Designing a nanobody against a WGR domain-containing protein

The target was a WGR domain-containing protein from Methylococcaceae, possibly a single domain of it, with this sequence: MLTPVAYLEARDPARNIHRAYSIAYGQDLFGNWIVETTYGRIGAKGRTIVTIVGNEDEALKYVQKSLKRRQTAPKRIGVGYENRQS

The starting nanobody had this sequence: QVQLVESGGGLVQAGGSLRLACIASGRTSSINEVAWFRQAPGKEREFVAAIQWKVDFPYYGESVKGRFTISRDNAKNTVYLQMNRLKPEDTAVYFCAANDRPVPITSRLSEFDFWGQGTQVTVSS

The site spanned a target strand (P4 to L8), a helix face (E56 to Q71) and the tail around N83 and Q85. The binder's CDR2 loop reached all three, while CDR3 met the strand and tail. Numbering is sequential along each chain and follows no antibody scheme.

All structures and outcomes here were predicted by computation, and none was checked by experiment. Each mutant was compared with the parent sequence, the best design up to that point, and only advantageous mutants were carried forward. Every change was made in the binder.

1. Q52L/F57L/P102S was predicted to be damaging. In the parent sequence, Q52 lay against target V5, F57 rested on target L67 and Q71, and P102 grazed target P4. The mutant could not be placed reliably on the target, so its contacts were unknown. Losing the aromatic ring beside the helix may have mattered, but the three changes could not be judged separately.

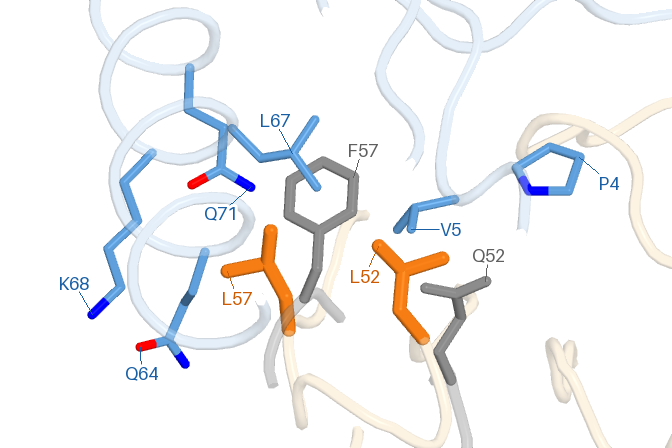
F57L and Q52L near target V5, L67 and Q71, with old side chains gray, new ones orange and target residues blue. These views use one predicted model apiece and draw its polar contacts as dashes; a bond that most other predictions lack is treated as absent in the text.

2. Y59W was predicted to be advantageous. The CDR2 tyrosine had leaned on target N83 alone, whereas tryptophan also reached target L8 and E82. Its larger ring system probably helped by bridging the strand and tail. Nearby, binder V55 gained a backbone hydrogen bond to target Q64, and F57 met target K68. W59 entered the parent sequence.

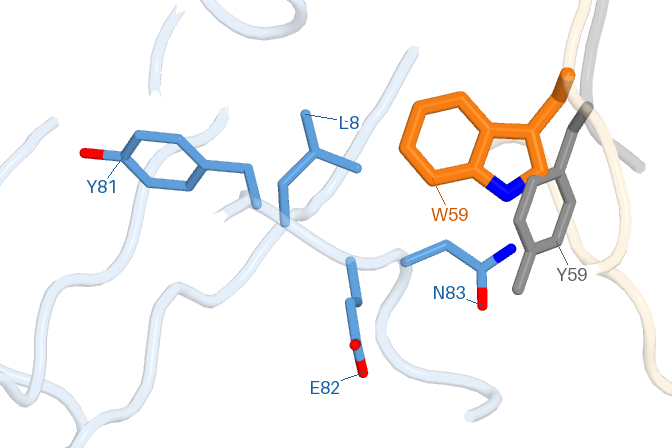
Y59W beside target L8, Y81, E82 and N83.

3. S29D was predicted to be tolerated, with no real gain or loss. Neither serine nor aspartate at this CDR1 position kept a lasting contact with the target, which probably explained why the added charge made so little difference.

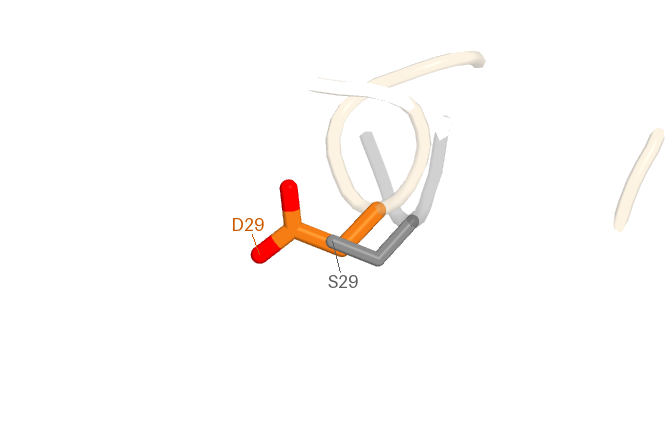
S29D, with no target residue near enough to be drawn.

4. For D56Y, the predicted effect was damaging. The aspartate residue had formed a backbone hydrogen bond to target Q64, and tyrosine simply lay against that glutamine. The bond from binder V55 to target Q64 also disappeared, as did the contact between F57 and target K68. In this version of CDR2, the added packing apparently did not repay those losses.

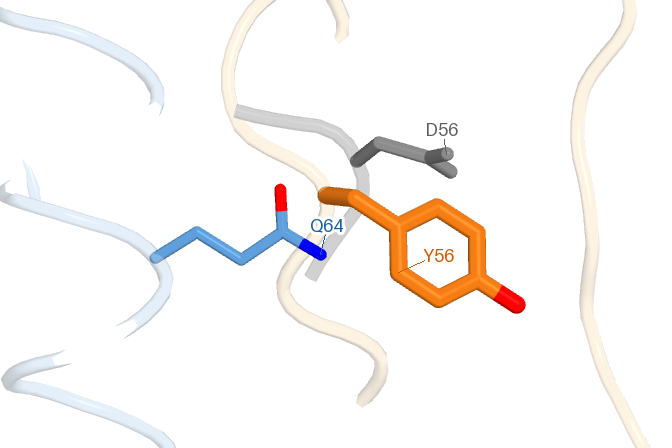
D56Y next to target Q64.

5. Q52H/V55I/W59Y came out level with the parent sequence, and so was predicted to be tolerated. Histidine only brushed target V5, where glutamine had fitted closely. I55 added target L60 but lacked the backbone bond to target Q64, and Y59 gave up target L8 and E82. Binder F57 exchanged target K68 for L8. Since the mutant undid the useful tryptophan, the other changes may have compensated, perhaps through extra hydrophobic contact.

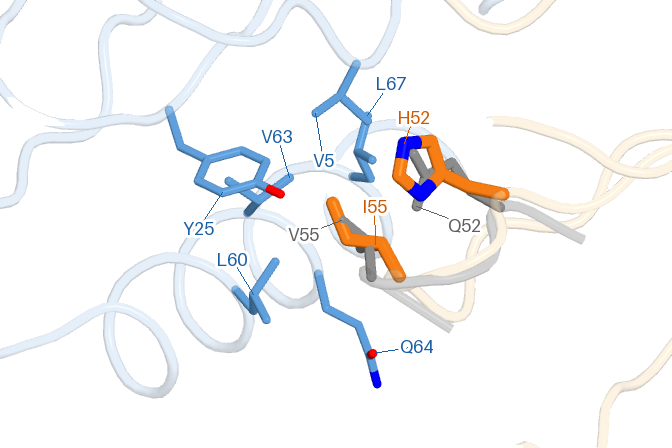
V55I and Q52H among target V5, L60, V63 and Q64.

6. D56Y/F57Y/P102S was predicted to be advantageous. F57 had sat on the target helix at L67, K68 and Q71. Y57 kept target L67 but reached across to A6 and N83, hydrogen bonding to the latter. Y56 again traded a backbone bond for packing against target Q64, and position 102 stayed in light contact with the start of the target chain. Elsewhere, binder Q52 bonded to the backbone of target V5 and P104 met target Y7, while V55 lost its bond to target Q64 and W59 left target L8 and E82. Because D56Y alone had been damaging, the benefit probably required one or both of its companions. All three changes joined the parent sequence.

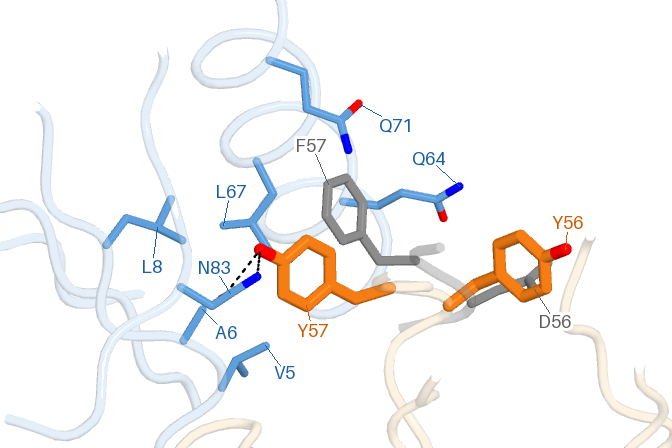
F57Y and D56Y with target A6, Q64, L67 and N83.

7. The prediction for Y57F was that it would be damaging. Without its hydroxyl, the ring lost target A6 and N83, including the hydrogen bond, and returned to target L67 and Q71. Binder Q52 also lost its bond to the backbone of target V5. This reversal isolated the value of tyrosine in the new loop and suggested that its hydroxyl held the ring toward the strand and tail.

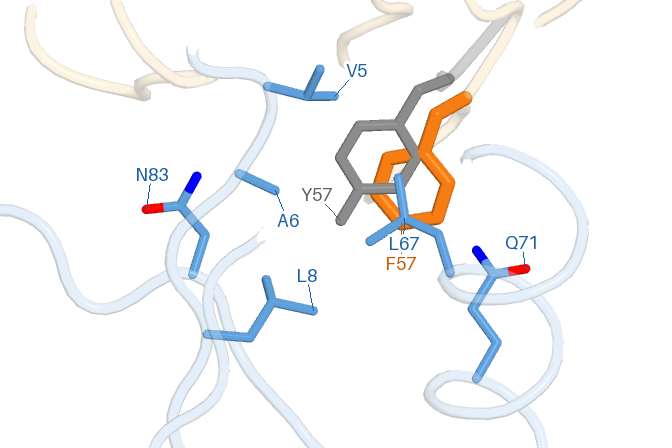
Y57F amid target A6, L67, Q71 and N83.

8. Y57Q/V103L/T106Q was predicted to be severely damaging. Previously, Y57 had linked target A6, L67 and N83, V103 had skimmed target P4, and T106 had hydrogen bonded to target Q85. No dependable arrangement emerged for the mutant complex. Glutamine can form hydrogen bonds but lacks tyrosine's broad aromatic face, making Y57Q a plausible cause, although either CDR3 change could have contributed.

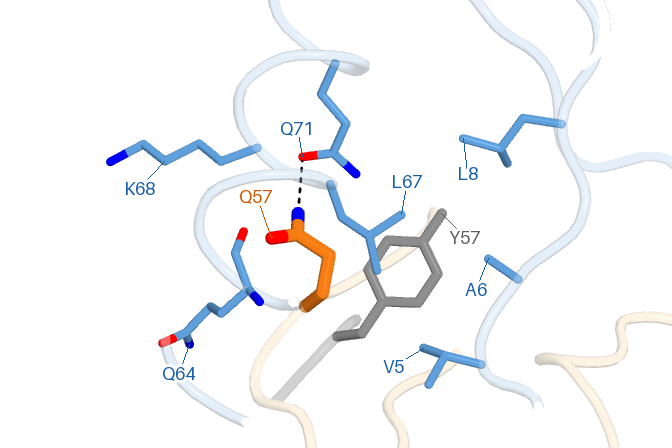
Y57Q near target A6, L8, L67 and Q71.

9. V55Y was strongly damaging in the prediction. Valine had nestled between target V5 on the strand and V63 on the helix, and with tyrosine the binder's position became uncertain. That hydrophobic gap probably had too little room for a large ring with a polar tip. Isoleucine, a modest enlargement, had been accommodated in mutant 5.

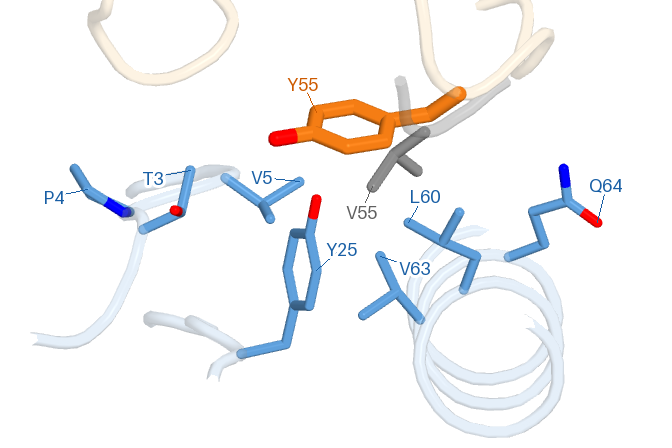
V55Y surrounded by target V5, Y25, L60 and V63.

10. S102D was predicted to be highly damaging. Serine had made only glancing contact with target L2 and P4, while aspartate pressed against that proline. Binder Q52 lost its bond to the backbone of target V5, and P104 lost target Y7. Placing a carboxylate against a nonpolar surface costs it favorable contacts with water, which may have unsettled the fit along the strand.

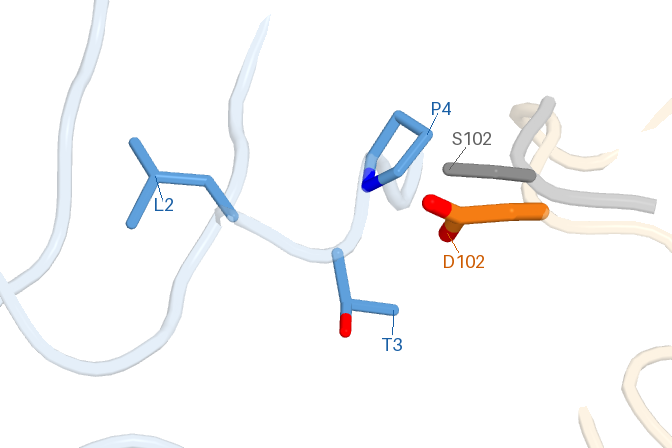
S102D beside target L2, T3 and P4.

11. With I105L, the predicted effect was severely damaging. Both residues made the same backbone-to-backbone hydrogen bond with target V5. The differences appeared in CDR2, where Q52 lost its bond to target V5, and Y57 lost both its contact with target A6 and its bond to target N83. Isoleucine branches close to the backbone and favors extended conformations, so moving that branch may have altered how the binder sat.

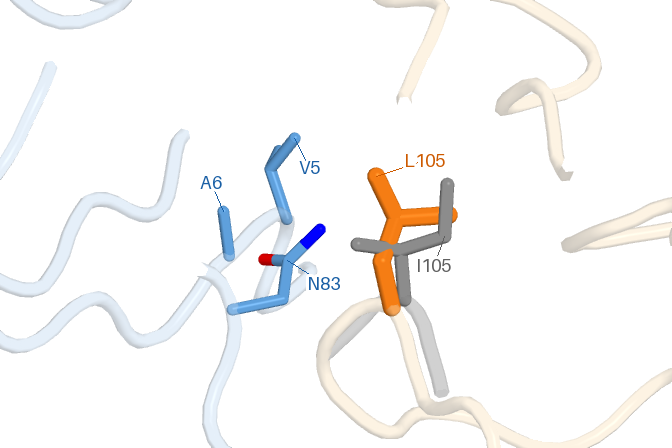
I105L with target V5, A6 and N83.

12. V103T was predicted to be damaging. Valine and threonine are similar in shape, and both just brushed target P4. Binder Q52 lost its bond to the backbone of target V5, but the local contacts did not explain why a hydroxyl here should matter.

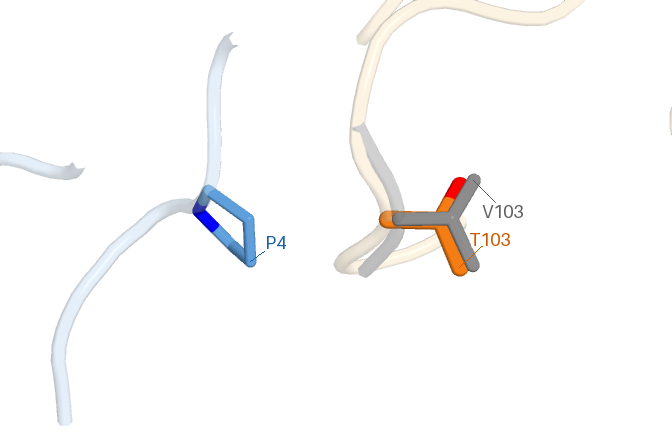
V103T next to target P4.

13. Q52K was advantageous according to the prediction. Lysine stayed against target V5, but its hydrogen bond went to the backbone of target P4 instead of V5. Its long hydrocarbon stem could plausibly cover the valine while its amino group reached a backbone carbonyl. K52 became part of the parent sequence.

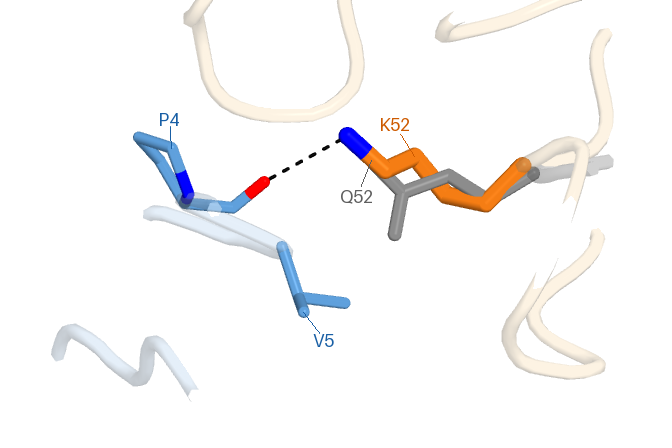
Q52K alongside target P4 and V5.

14. K54Y/W59Y/R108T was predicted to be strongly damaging. K54 had formed a salt bridge with target E56, W59 had rested on target N83, and R108 had no persistent partner. The mutant had no trustworthy placement. Tyrosine cannot replace lysine's positive charge, so the salt bridge was the leading suspect, though K54Y was never tried alone.

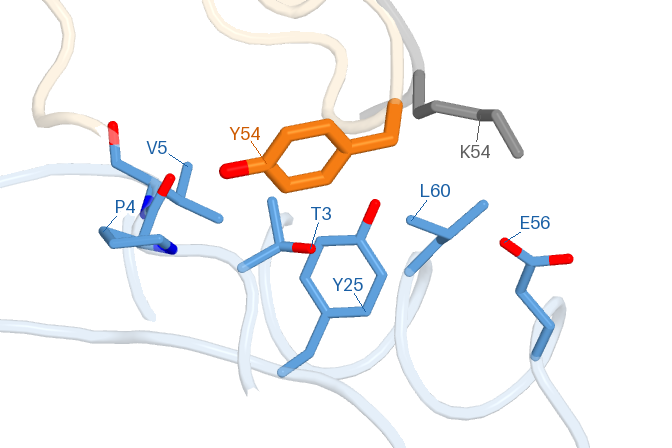
K54Y, overlaid on the parent sequence's pose, near target Y25, E56 and L60.

15. For N32I/I105F/S107K, a severely damaging effect was predicted. N32 and S107 had lightly touched target P4 and Q85, respectively, while I105 had paired with the backbone of target V5. The new complex was too uncertain to assign contacts. A bulky phenylalanine may have disturbed that pairing, but its effect could not be separated from the others.

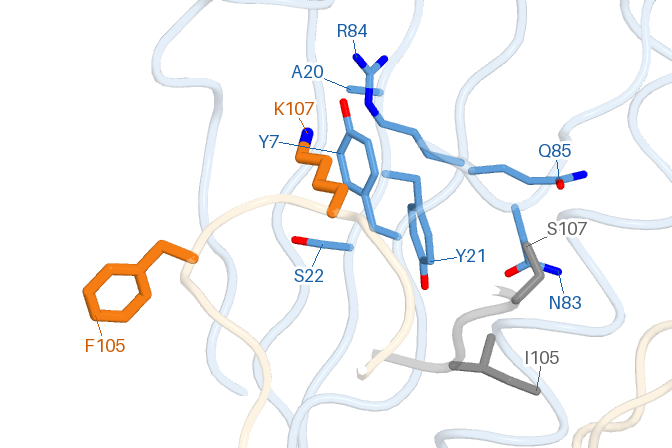
I105F and S107K, overlaid on the parent sequence's pose, near target Y7, N83 and Q85.

16. R108N was predicted to be tolerated, leaving the design about where it was. Arginine had no stable contact, and asparagine only grazed target Q85. The positive charge at this edge of the interface therefore seemed dispensable.

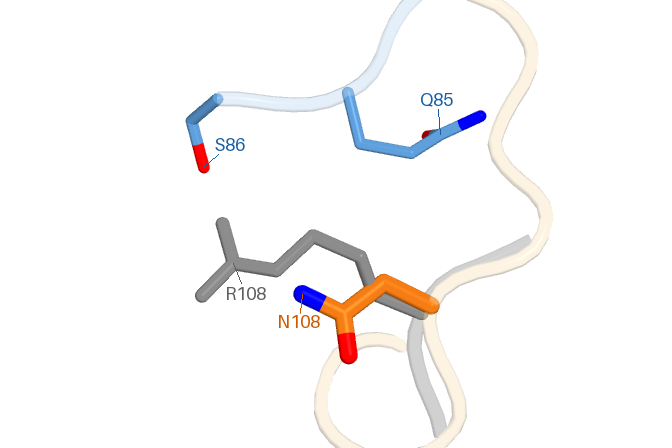
R108N beside target Q85 and S86.

17. I105L, now in the parent sequence carrying K52, was predicted to be damaging. The backbone pairing with target V5 survived, and no contact shifted elsewhere to explain the result. The penalty was smaller than in mutant 11, but isoleucine was preferred in both settings.

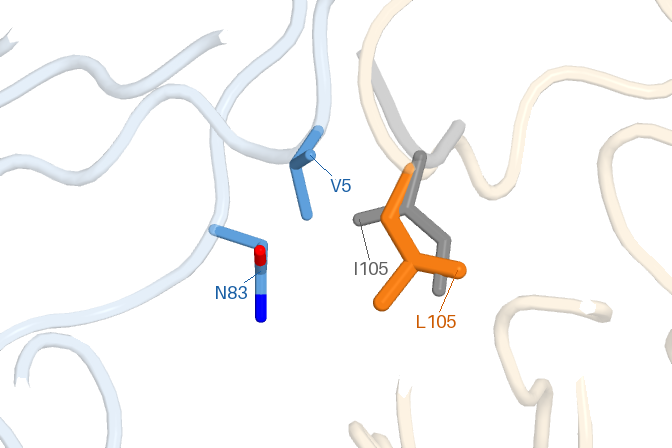
I105L near target V5 and N83.

18. S107E was tolerated, with an essentially neutral predicted effect. Like serine, glutamate made only faint contact with target Q85, and its charge presumably remained in water.

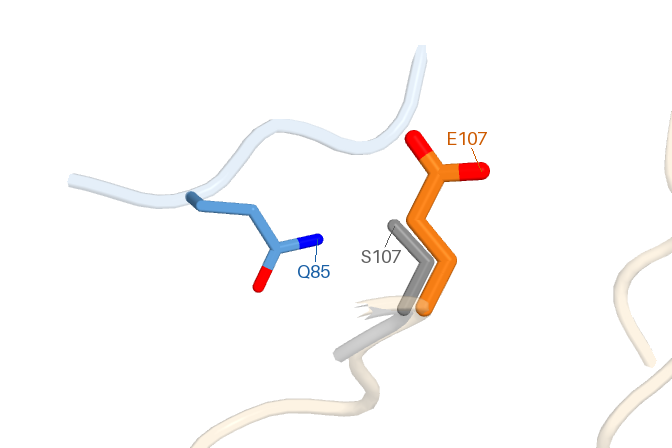
S107E next to target Q85.

19. S107L was predicted to be damaging. Whereas serine had skimmed target Q85, leucine settled against target N83. Binder W59 gained target E82, but Y57 lost its packing against target N83. The hydrophobic leucine may have competed with Y57 for the same surface, creating one contact at the expense of a more useful one.

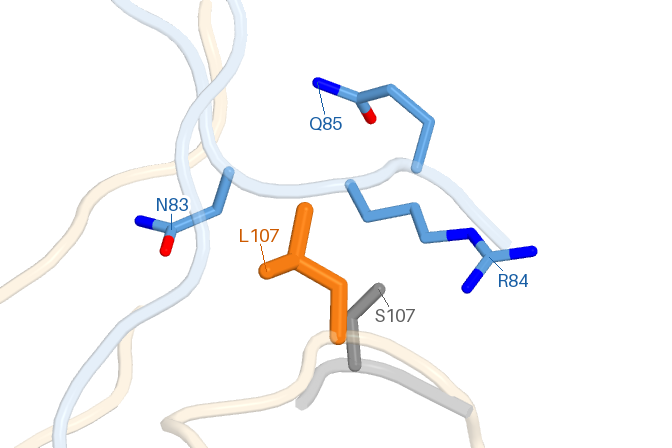
S107L with target N83, R84 and Q85.

The best design overall was mutant 13, which carried Q52K/D56Y/F57Y/Y59W/P102S relative to the start. It was predicted to be far better than the starting nanobody, with moderate confidence in its interface. Its sequence was: QVQLVESGGGLVQAGGSLRLACIASGRTSSINEVAWFRQAPGKEREFVAAIKWKVYYPWYGESVKGRFTISRDNAKNTVYLQMNRLKPEDTAVYFCAANDRSVPITSRLSEFDFWGQGTQVTVSS

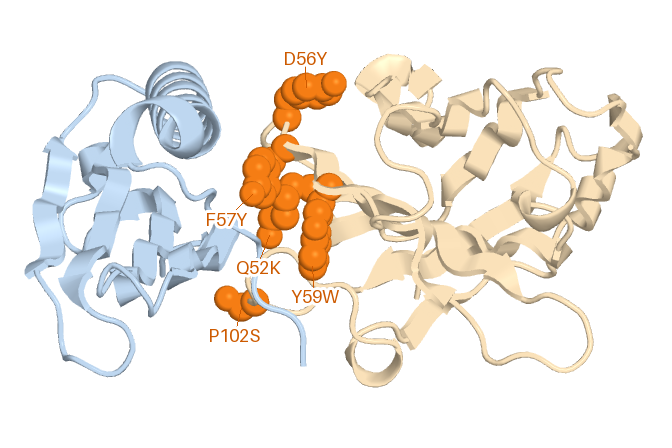
The final complex, with the target pale blue, the binder pale orange and side chains that differ from the start as orange spheres.

Against this target, the predictions favored a CDR2 that joined strand, helix and tail. Single changes supported lysine at binder position 52, reaching the backbone of target P4, tyrosine at 57, lying on target A6 and L67 and bonding to N83, and tryptophan at 59, also beside target N83. Position 55 suited a compact aliphatic side chain among target V5, L60 and V63, and position 54 probably needed a positive charge opposite target E56. In CDR3, the modelled interface relied on P104 against target P4, A6 and Y7, and on isoleucine at 105, paired with the backbone of target V5. Y56 and S102 were carried along without evidence that either helped alone.

The predictions disfavored a large aromatic at binder position 55, loss of the hydroxyl at 57, aspartate at 102, threonine at 103 and leucine at 105 or 107. Polar changes were tolerated at the peripheral positions 29, 107 and 108, whereas near the target strand even conservative changes could be costly.